Nanobody design against the flagellar protein FlbD

The site on the bacterial flagellar protein FlbD poses a mixed chemical problem. A strand offers backbone hydrogen bonds, while the helical surface beside it mingles nonpolar side chains with charged ones, and a binder has to suit both at once. The binder here is a nanobody. None of the designs has been made or assayed, and all structures and binding outcomes are computed predictions.

Target sequence: MIKLKRINGTEFLLNPDMIMQVEARPDTVITLSDETKYVVADSVDEVYDKIVQFRADILTRYRKDYKNNIAKE

Starting nanobody: QVQLVETGGGSVQAGDSLTLSCAASERTFRLLSVGWYRQVPGKEREPVAALLVSLDRTNYADSVEGRFTISRDNAKNTMYLRMSSLKPEDTAVYYCAAIFRDSSGRLYMYWGQGTQVTVSS

Modelled complex:
């Protein structure tokens, strides 16, 4: 779950796997796969960062950095 | 519109290797990140591996770390999951997912249809 803020200041948790689309109009609108929409105070870039942070936290908890290119050999 | 197509699934024996592919059909959108997920019937879909494209960083679930490798071919817009030392508990439907950004800055998240991997003991 990622924490988002509605434009009225209230917070809520959202499963980012349900997100289909994120755009500014001019506030950020998140569209879910079931066509539910949330208008949030978070920017499009902040939503993206929260999504990728959530996925990284689940996978590695920031313990390791596996780079396919790190060997460079 | 983007379509993701997974290929490479199948039935193998414990200890075998298998490579999954995930191809994007066509692109004017910028690829930001890709990931592999898996689902066993009756359980929630779980993340397996992720690649953050701009950072060239990979992350793996503890259960597959050291056995699975995510990679991509930039020229073909194709992502791979090489699975080695496969175990019966790796049996699942595997999905790829990707996040794209269009020219207006809008984000899209797409999922593939899934490909079955079955590992027999």
């Amino acid at each position: 779950m990622i924490k988002l803020k509605r434009i009225n200041g209230t917070e809520f948790l959202l499963n980012p796997d349900m997100i289909m689309q994120v755009e500014a109009r001019p506030d950020t609108v998140i569209t879910l796969s079931d066509e539910t929409k949330y208008v949030v105070a978070d920017s499009v870039d902040e939503v993206y960062d929260k999504i990728v942070q959530f996925r990284a936290d689940i996978l590695t908890r920031y313990r390791k950095d596996y780079k396919n290119n790190i060997a460079k050999e | 519109q983007v379509q993701l197509v997974e290929t490479g699934g199948g039935s193998v024996q414990a200890g075998d290797s298998l490579t999954l592919s995930c191809a994007a059909s066509e692109r004017t959108f910028r690829l930001l990140s890709v990931g592999w997920y898996r689902q066993v019937p009756g359980k929630e879909r779980e993340p397996v591996a992720a690649l953050l494209v701009s950072l060239d960083r990979t992350n793996y679930a503890d259960s597959v770390e050291g056995r699975f490798t995510i990679s991509r071919d930039n020229a073909k817009n194709t992502m791979y999951l090489r699975m080695s030392s496969l175990k019966p508990e790796d049996t699942a439907v595997y999905y790829c997912a990707a996040i794209f950004r269009d020219s207006s800055g809008r984000l899209y998240m797409y999922w593939g249809q899934g490909t079955q991997v079955t590992v027999s003991s």

Residues are numbered sequentially along each chain, without an antibody numbering scheme. In the starting model, the binder's third recognition loop, CDR3, runs along the target strand, where its Leu107 and Met109 form backbone hydrogen bonds with target Val22 and Met20. CDR1, CDR2 and part of the framework face the helical surface. Each variant is built from the best design so far and compared with it.

The first variant has phenylalanine in place of Leu32, asparagine in place of Ser33 and proline in place of Arg101. Once these mutations are made, the binder is predicted to bind far more loosely. Beforehand, Leu32 rests against target Tyr48, Ser33 grazes the helix, and Arg101 forms a salt bridge with target Asp45. The variant cannot be placed reliably on the target. Proline cannot keep that salt bridge, but any of the three mutations could be responsible. The starting design stays.

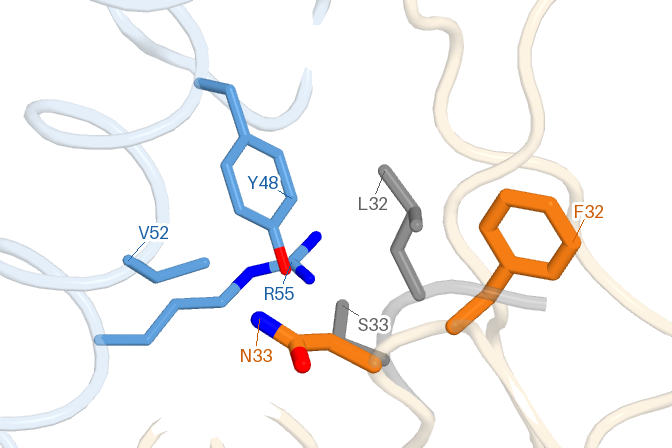
Phenylalanine in place of Leu32 and asparagine in place of Ser33, overlaid on the earlier pose, with old side chains gray, new ones orange, and target Tyr48, Val52 and Arg55 blue. In every panel, a dashed line is a polar contact in that particular model; the text counts only contacts that most of the models share.

The binder is changed by isoleucine in place of Asn59, in CDR2. What follows is stronger predicted binding. Asparagine touches target Leu59, whereas isoleucine lies against both that residue and target Ala56. A nonpolar side chain probably suits this greasy stretch of helix better than an amide does. The mutation is carried forward.

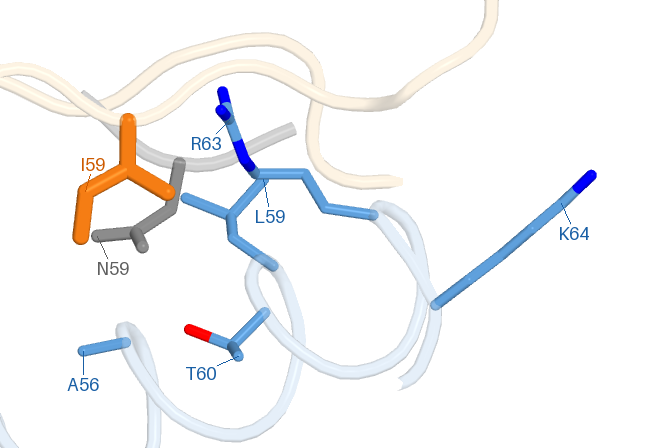
Isoleucine in place of Asn59, with target Ala56, Leu59 and Thr60.

Put simply, lysine in place of Arg57, lysine in place of Arg106 and isoleucine in place of Met109 together make the binder stick more tightly in the model. Position 57 has no lasting target contact either way. Lys106 keeps the salt bridge to target Glu23 and adds a hydrogen bond to target Gln21. Ile109 retains the backbone bond and the packing against target Ile19 and Met20, although it no longer reaches target Ile51. Binder Tyr37 also settles against target Arg55. No single mutation can be credited, and all three are kept.

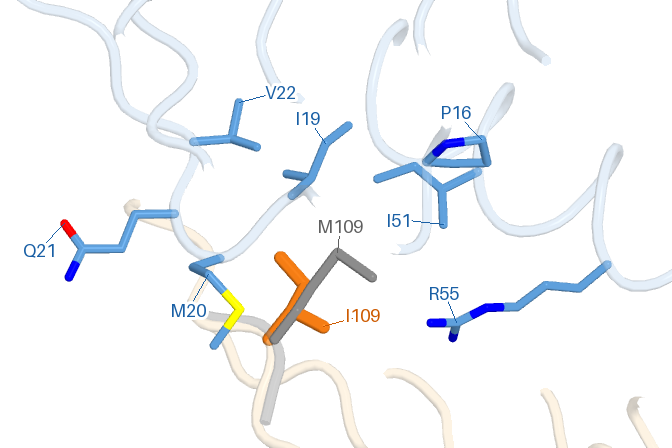
Isoleucine in place of Met109, with target Ile19, Met20 and Ile51.

With glutamine in place of Leu107, the binder is expected to bind far worse. Leucine nestles among target Val22, Val44 and Tyr48, where strand meets helix, and the glutamine variant has no dependable bound structure. Burying a polar amide in this largely nonpolar patch is probably costly. Leu107 stays.

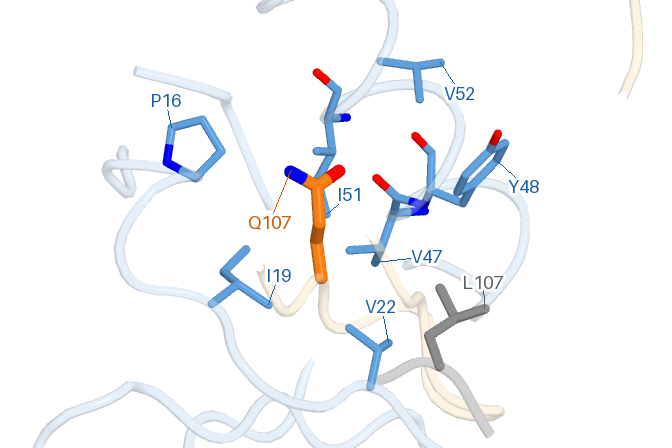
Glutamine in place of Leu107, overlaid on the earlier pose, with target Val22, Tyr48 and Ile51.

The binder is altered by phenylalanine in place of Leu52 and glycine in place of Leu107. Its predicted grip is thereby greatly loosened. Leu52, in CDR2, ordinarily touches target Val52, and glycine removes the whole side chain that joins strand to helix at position 107. No trustworthy complex emerges, the two effects cannot be separated, and neither mutation is kept.

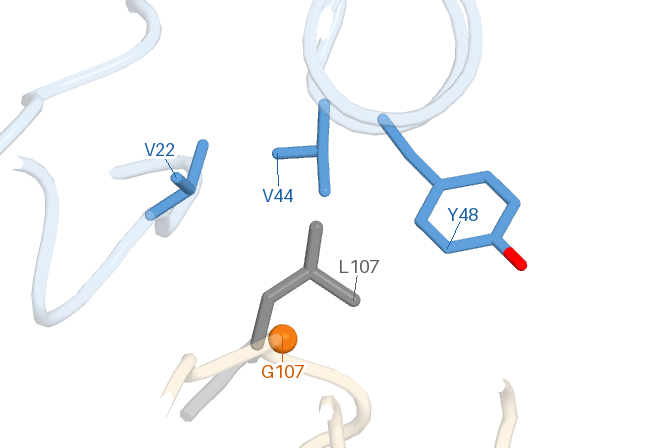
Glycine in place of Leu107, overlaid on the earlier pose, with target Val22, Val44 and Tyr48.

Consider asparagine in place of Ile59, alanine in place of Leu107 and leucine in place of Ile109, which together greatly worsen predicted binding. All three outgoing residues make nonpolar contacts, and the variant's position on the target is uncertain. Lost packing at 59 and 107 is a plausible cause, so little can be concluded about leucine at 109. The variant is dropped.

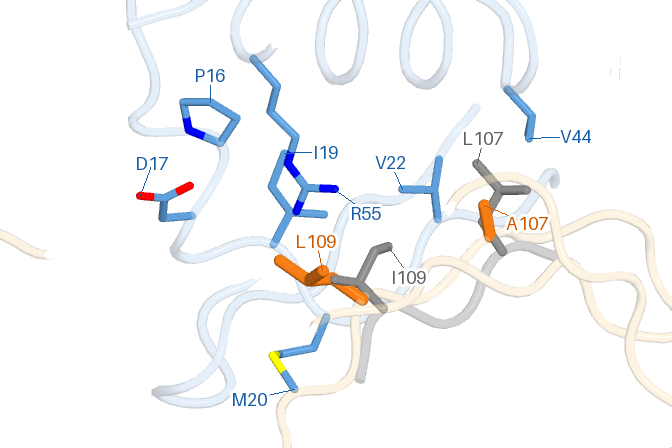
Alanine in place of Leu107 and leucine in place of Ile109, overlaid on the earlier pose, with target Ile19, Met20 and Val22.

Once the binder has alanine in place of Leu107 and aspartate in place of Tyr108, it is predicted to bind far more loosely. Tyr108 normally leans on target Gln21, so neighbouring side chains that both touch the strand shrink together. The model finds no convincing arrangement, and the best design so far stands.

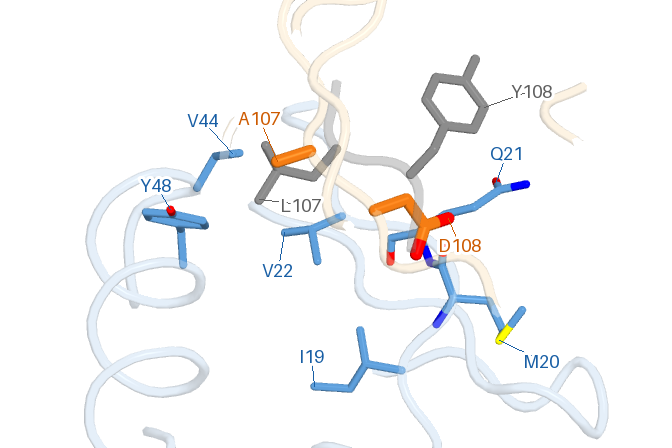
Alanine in place of Leu107 and aspartate in place of Tyr108, overlaid on the earlier pose, with target Gln21, Val22 and Tyr48.

The binder is changed by asparagine in place of Ile109. What follows is weaker predicted binding. Asparagine keeps the backbone bond to target Met20 and adds hydrogen bonds to target Arg55 and to the backbone of target Pro16 and Ile19, but it gives up the packing against Ile19. The new bonds probably fail to repay that loss and the cost of taking an amide out of water. Ile109 stays.

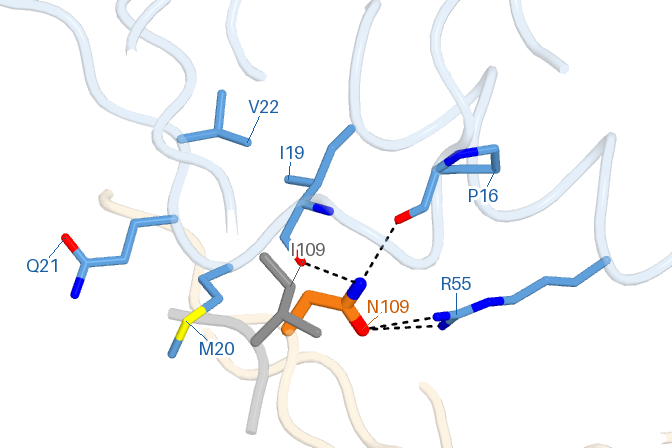
Asparagine in place of Ile109, with target Pro16, Ile19, Met20 and Arg55.

Put simply, aspartate in place of Ser33 and lysine in place of Leu55 make the binder stick more tightly in the model. Where serine only brushes the helix, Asp33 lies against target Tyr48 and forms a salt bridge with target Arg55. Binder position 55 makes no persistent contact before or after. The new charge pair is the likelier explanation, although no variant isolates it. Both mutations are carried forward.

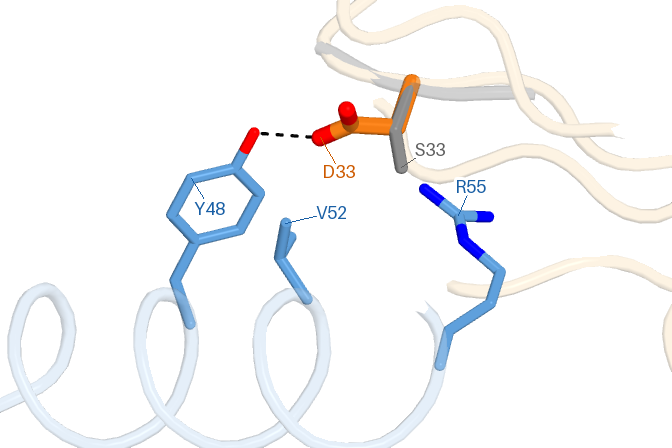
Aspartate in place of Ser33, with target Tyr48, Val52 and Arg55.

With proline in place of Ile109, the binder is expected to bind far worse. Proline still touches target Ile19, but both the packing and the backbone hydrogen bond with target Met20 disappear. Proline has no backbone NH to donate and fits poorly into paired strands, which probably explains the loss. A new contact between binder Ile99 and target Ile51 does not make up for it, and the variant is dropped.

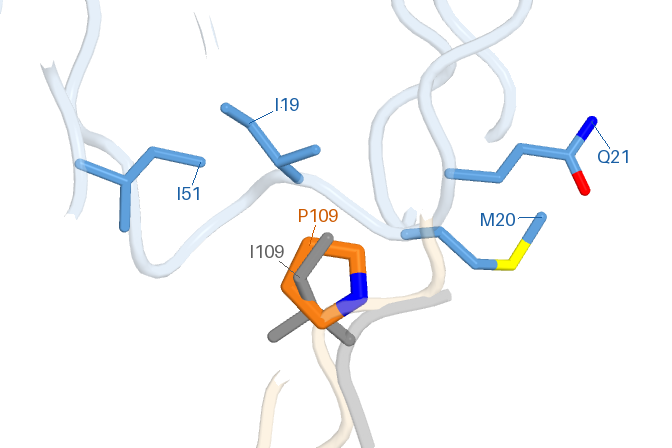
Proline in place of Ile109, with target Ile19, Met20 and Ile51.

The binder is altered by alanine in place of Leu107, this time alone. Its predicted grip is thereby greatly loosened, and no reliable complex results. Alanine is nonpolar, but its methyl group is presumably too short to span target Val22, Val44 and Tyr48. Size therefore seems to matter here as well as polarity. Leu107 stays.

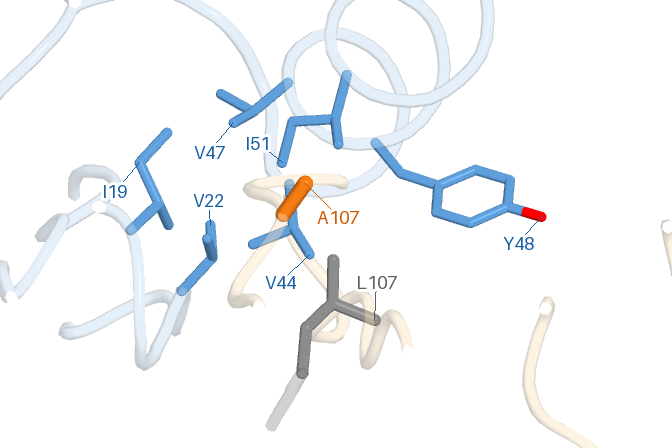
Alanine in place of Leu107, overlaid on the earlier pose, with target Val22, Val44 and Tyr48.

Consider tyrosine in place of Arg101, isoleucine in place of Tyr108 and aspartate in place of Ile109, which together greatly worsen predicted binding. They remove the charge that pairs with target Asp45, replace the ring beside target Gln21, and put an acid where isoleucine meets target Ile19 and Met20. Without a credible bound structure, the blame cannot be divided. None is kept.

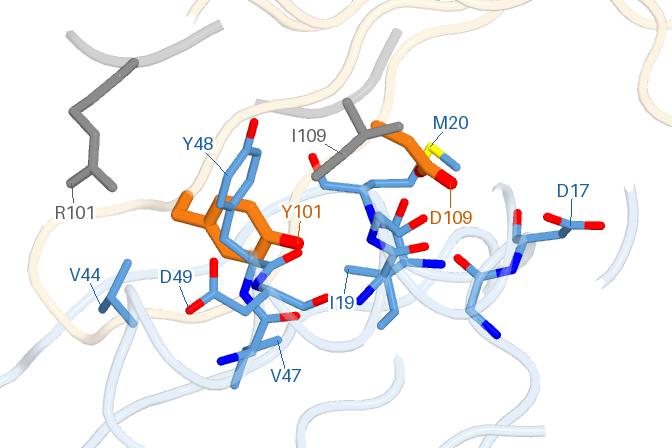
Tyrosine in place of Arg101 and aspartate in place of Ile109, overlaid on the earlier pose, with target Ile19, Met20 and Tyr48.

Once the binder has glycine in place of Leu52, lysine in place of Arg101 and phenylalanine in place of Gly105, it is predicted to bind far more loosely. Its placement on the target is unresolved. Lysine preserves the charge at 101, but glycine removes the side chain that meets target Val52, and a ring may not fit where Gly105 skims target Val22 and Val44. These remain guesses, and the variant is set aside.

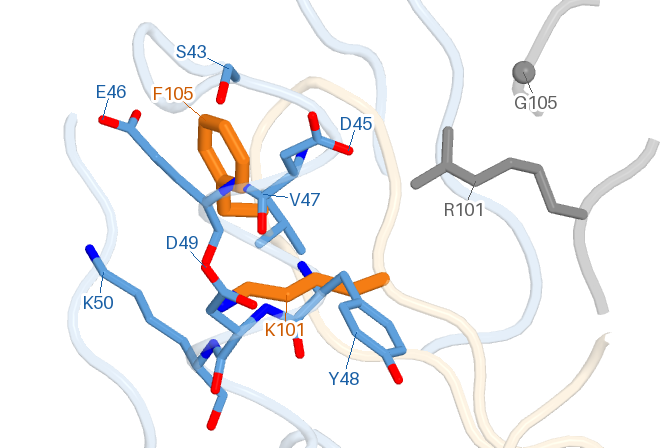
Lysine in place of Arg101 and phenylalanine in place of Gly105, overlaid on the earlier pose, with target Asp45, Tyr48 and Asp49.

The binder is changed by asparagine in place of Ile59 and arginine in place of Lys106, both returns to starting residues. What follows is much weaker predicted binding. Arg106 keeps the salt bridge to target Glu23 but lacks the hydrogen bond to target Gln21, and Asn59 meets target Phe54 instead of Ala56 and Leu59. The whole binder shifts. Its Arg45 gains a salt bridge to target Asp17, while its Leu32, Asp33 and Pro47 lose their respective interactions with target Tyr48, Arg55 and Ile58. This suggests that Ile59, Lys106 or both help to set the orientation, and both stay.

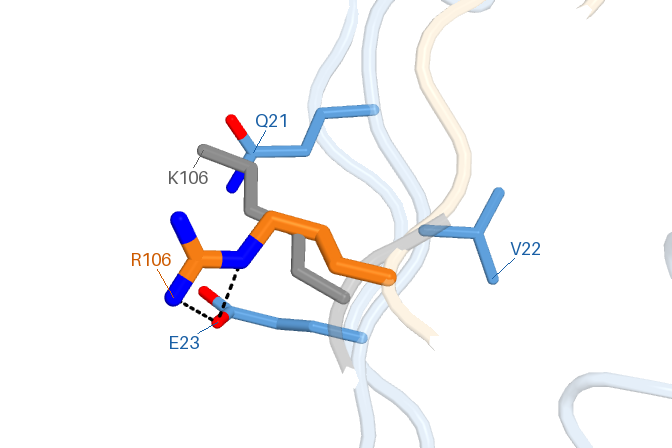
Arginine in place of Lys106, with target Gln21, Val22 and Glu23.

Put simply, leucine in place of Ile59 and glutamine in place of Leu107 make the binder stick far less tightly in the model. No dependable structure shows whether leucine still covers target Ala56 and Leu59. Glutamine at 107 is very damaging by itself and could account for the result. Neither mutation is kept.

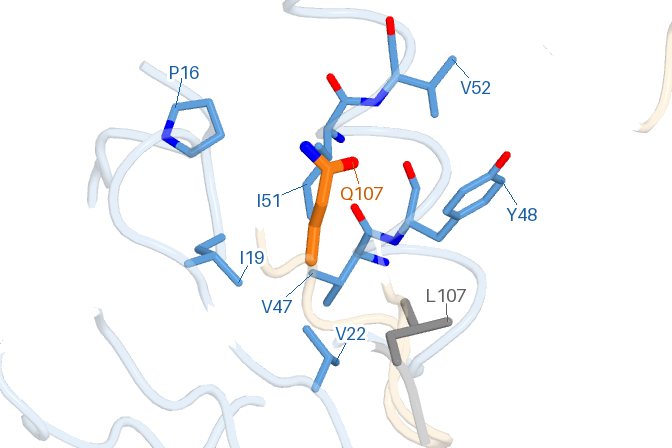
Glutamine in place of Leu107, overlaid on the earlier pose, with target Ile19, Val22 and Tyr48.

With asparagine in place of Leu32 and serine in place of Leu107, the binder is expected to bind far worse. Both leucines normally touch target Tyr48, and smaller polar residues probably cover its ring poorly, although the model settles on no clear complex. The best design so far is unchanged.

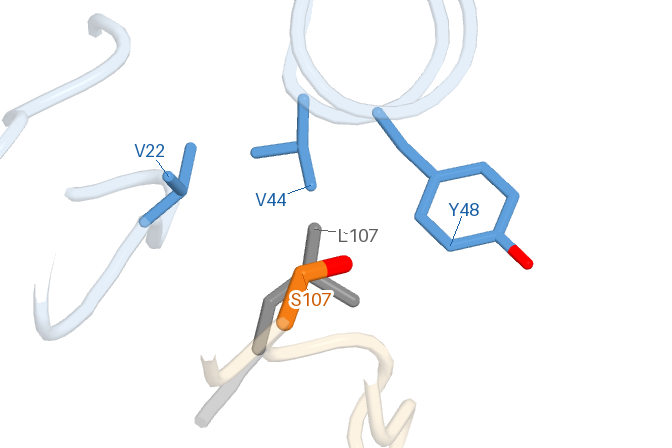
Serine in place of Leu107, with target Val22, Val44 and Tyr48.

The binder is altered by valine in place of Leu107 and threonine in place of Ile109. Its predicted grip is thereby greatly loosened. The backbone bonds to the strand survive, but valine packs only against target Val44, leaving Val22 and Tyr48. Threonine trades the packing against target Ile19 and Met20 for a hydrogen bond to the Ile19 backbone, and binder Trp111 parts from target Asp17. Strand pairing apparently needs nonpolar packing alongside it. The variant is dropped.

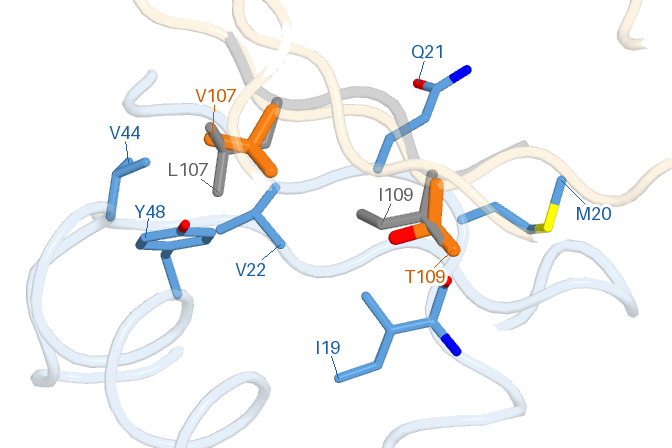
Valine in place of Leu107 and threonine in place of Ile109, with target Ile19, Met20, Val22 and Val44.

Consider phenylalanine in place of Leu32, which by itself greatly worsens predicted binding. Leucine touches target Tyr48, but the new ring finds no stable partner and the binder shifts. Binder Asp33 loses its salt bridge, and binder Pro47 and Leu52 leave target Leu59 and Val52. New framework contacts with target Met1, Asp17 and Phe54 do not compensate. Leu32 stays.

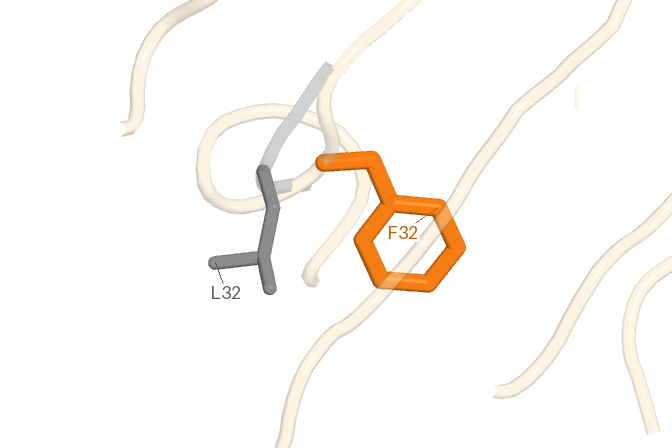
Phenylalanine in place of Leu32, with the earlier binder overlaid on the new pose.

Once the binder has tryptophan in place of Leu32, it is predicted to bind more loosely. This ring also fails to hold target Tyr48, and the binder loses both the Asp33 salt bridge and the contact between its Trp111 and target Asp17. Aromatic side chains seem to fit this position poorly, though the contacts do not explain why the larger ring does less harm. The mutation is not kept.

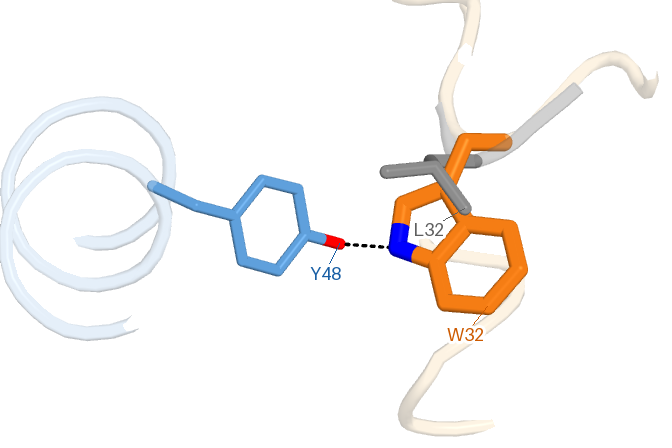
Tryptophan in place of Leu32, with target Tyr48.

The best design overall carries Asp33, Lys55, Lys57, Ile59, Lys106 and Ile109. It is predicted to bind far better than the starting nanobody, and its interface is modelled with confidence.

Final nanobody: QVQLVETGGGSVQAGDSLTLSCAASERTFRLLDVGWYRQVPGKEREPVAALLVSKDKTIYADSVEGRFTISRDNAKNTMYLRMSSLKPEDTAVYYCAAIFRDSSGKLYIYWGQGTQVTVSS

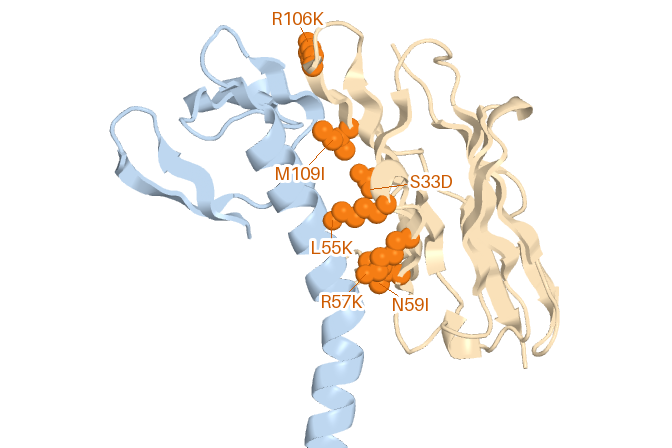
The whole final complex, with the target pale blue, the binder pale orange and the side chains that differ from the start as orange spheres.

The predictions favor a binder whose CDR3 pairs with the backbone of target Met20 and Val22 and backs that pairing with nonpolar side chains. Binder position 107 wants leucine, which reaches target Val22, Val44 and Tyr48, and position 109 wants a hydrophobic residue such as isoleucine. Along the helix, the favored binder residues are aliphatic: Leu32 against target Tyr48, Leu52 against target Val52, and Ile59 against target Ala56 and Leu59.

Complementary charges surround this core, though none is tested alone. Binder Asp33 pairs with target Arg55, binder Arg101 with target Asp45, binder Lys106 with target Glu23, and binder Asp62 and Glu65 with target Arg63. The predictions argue against small or polar residues at binder position 107, proline or polar residues at 109, and aromatic rings at 32. Along the strand, they favor keeping nonpolar packing over trading it for extra hydrogen bonds.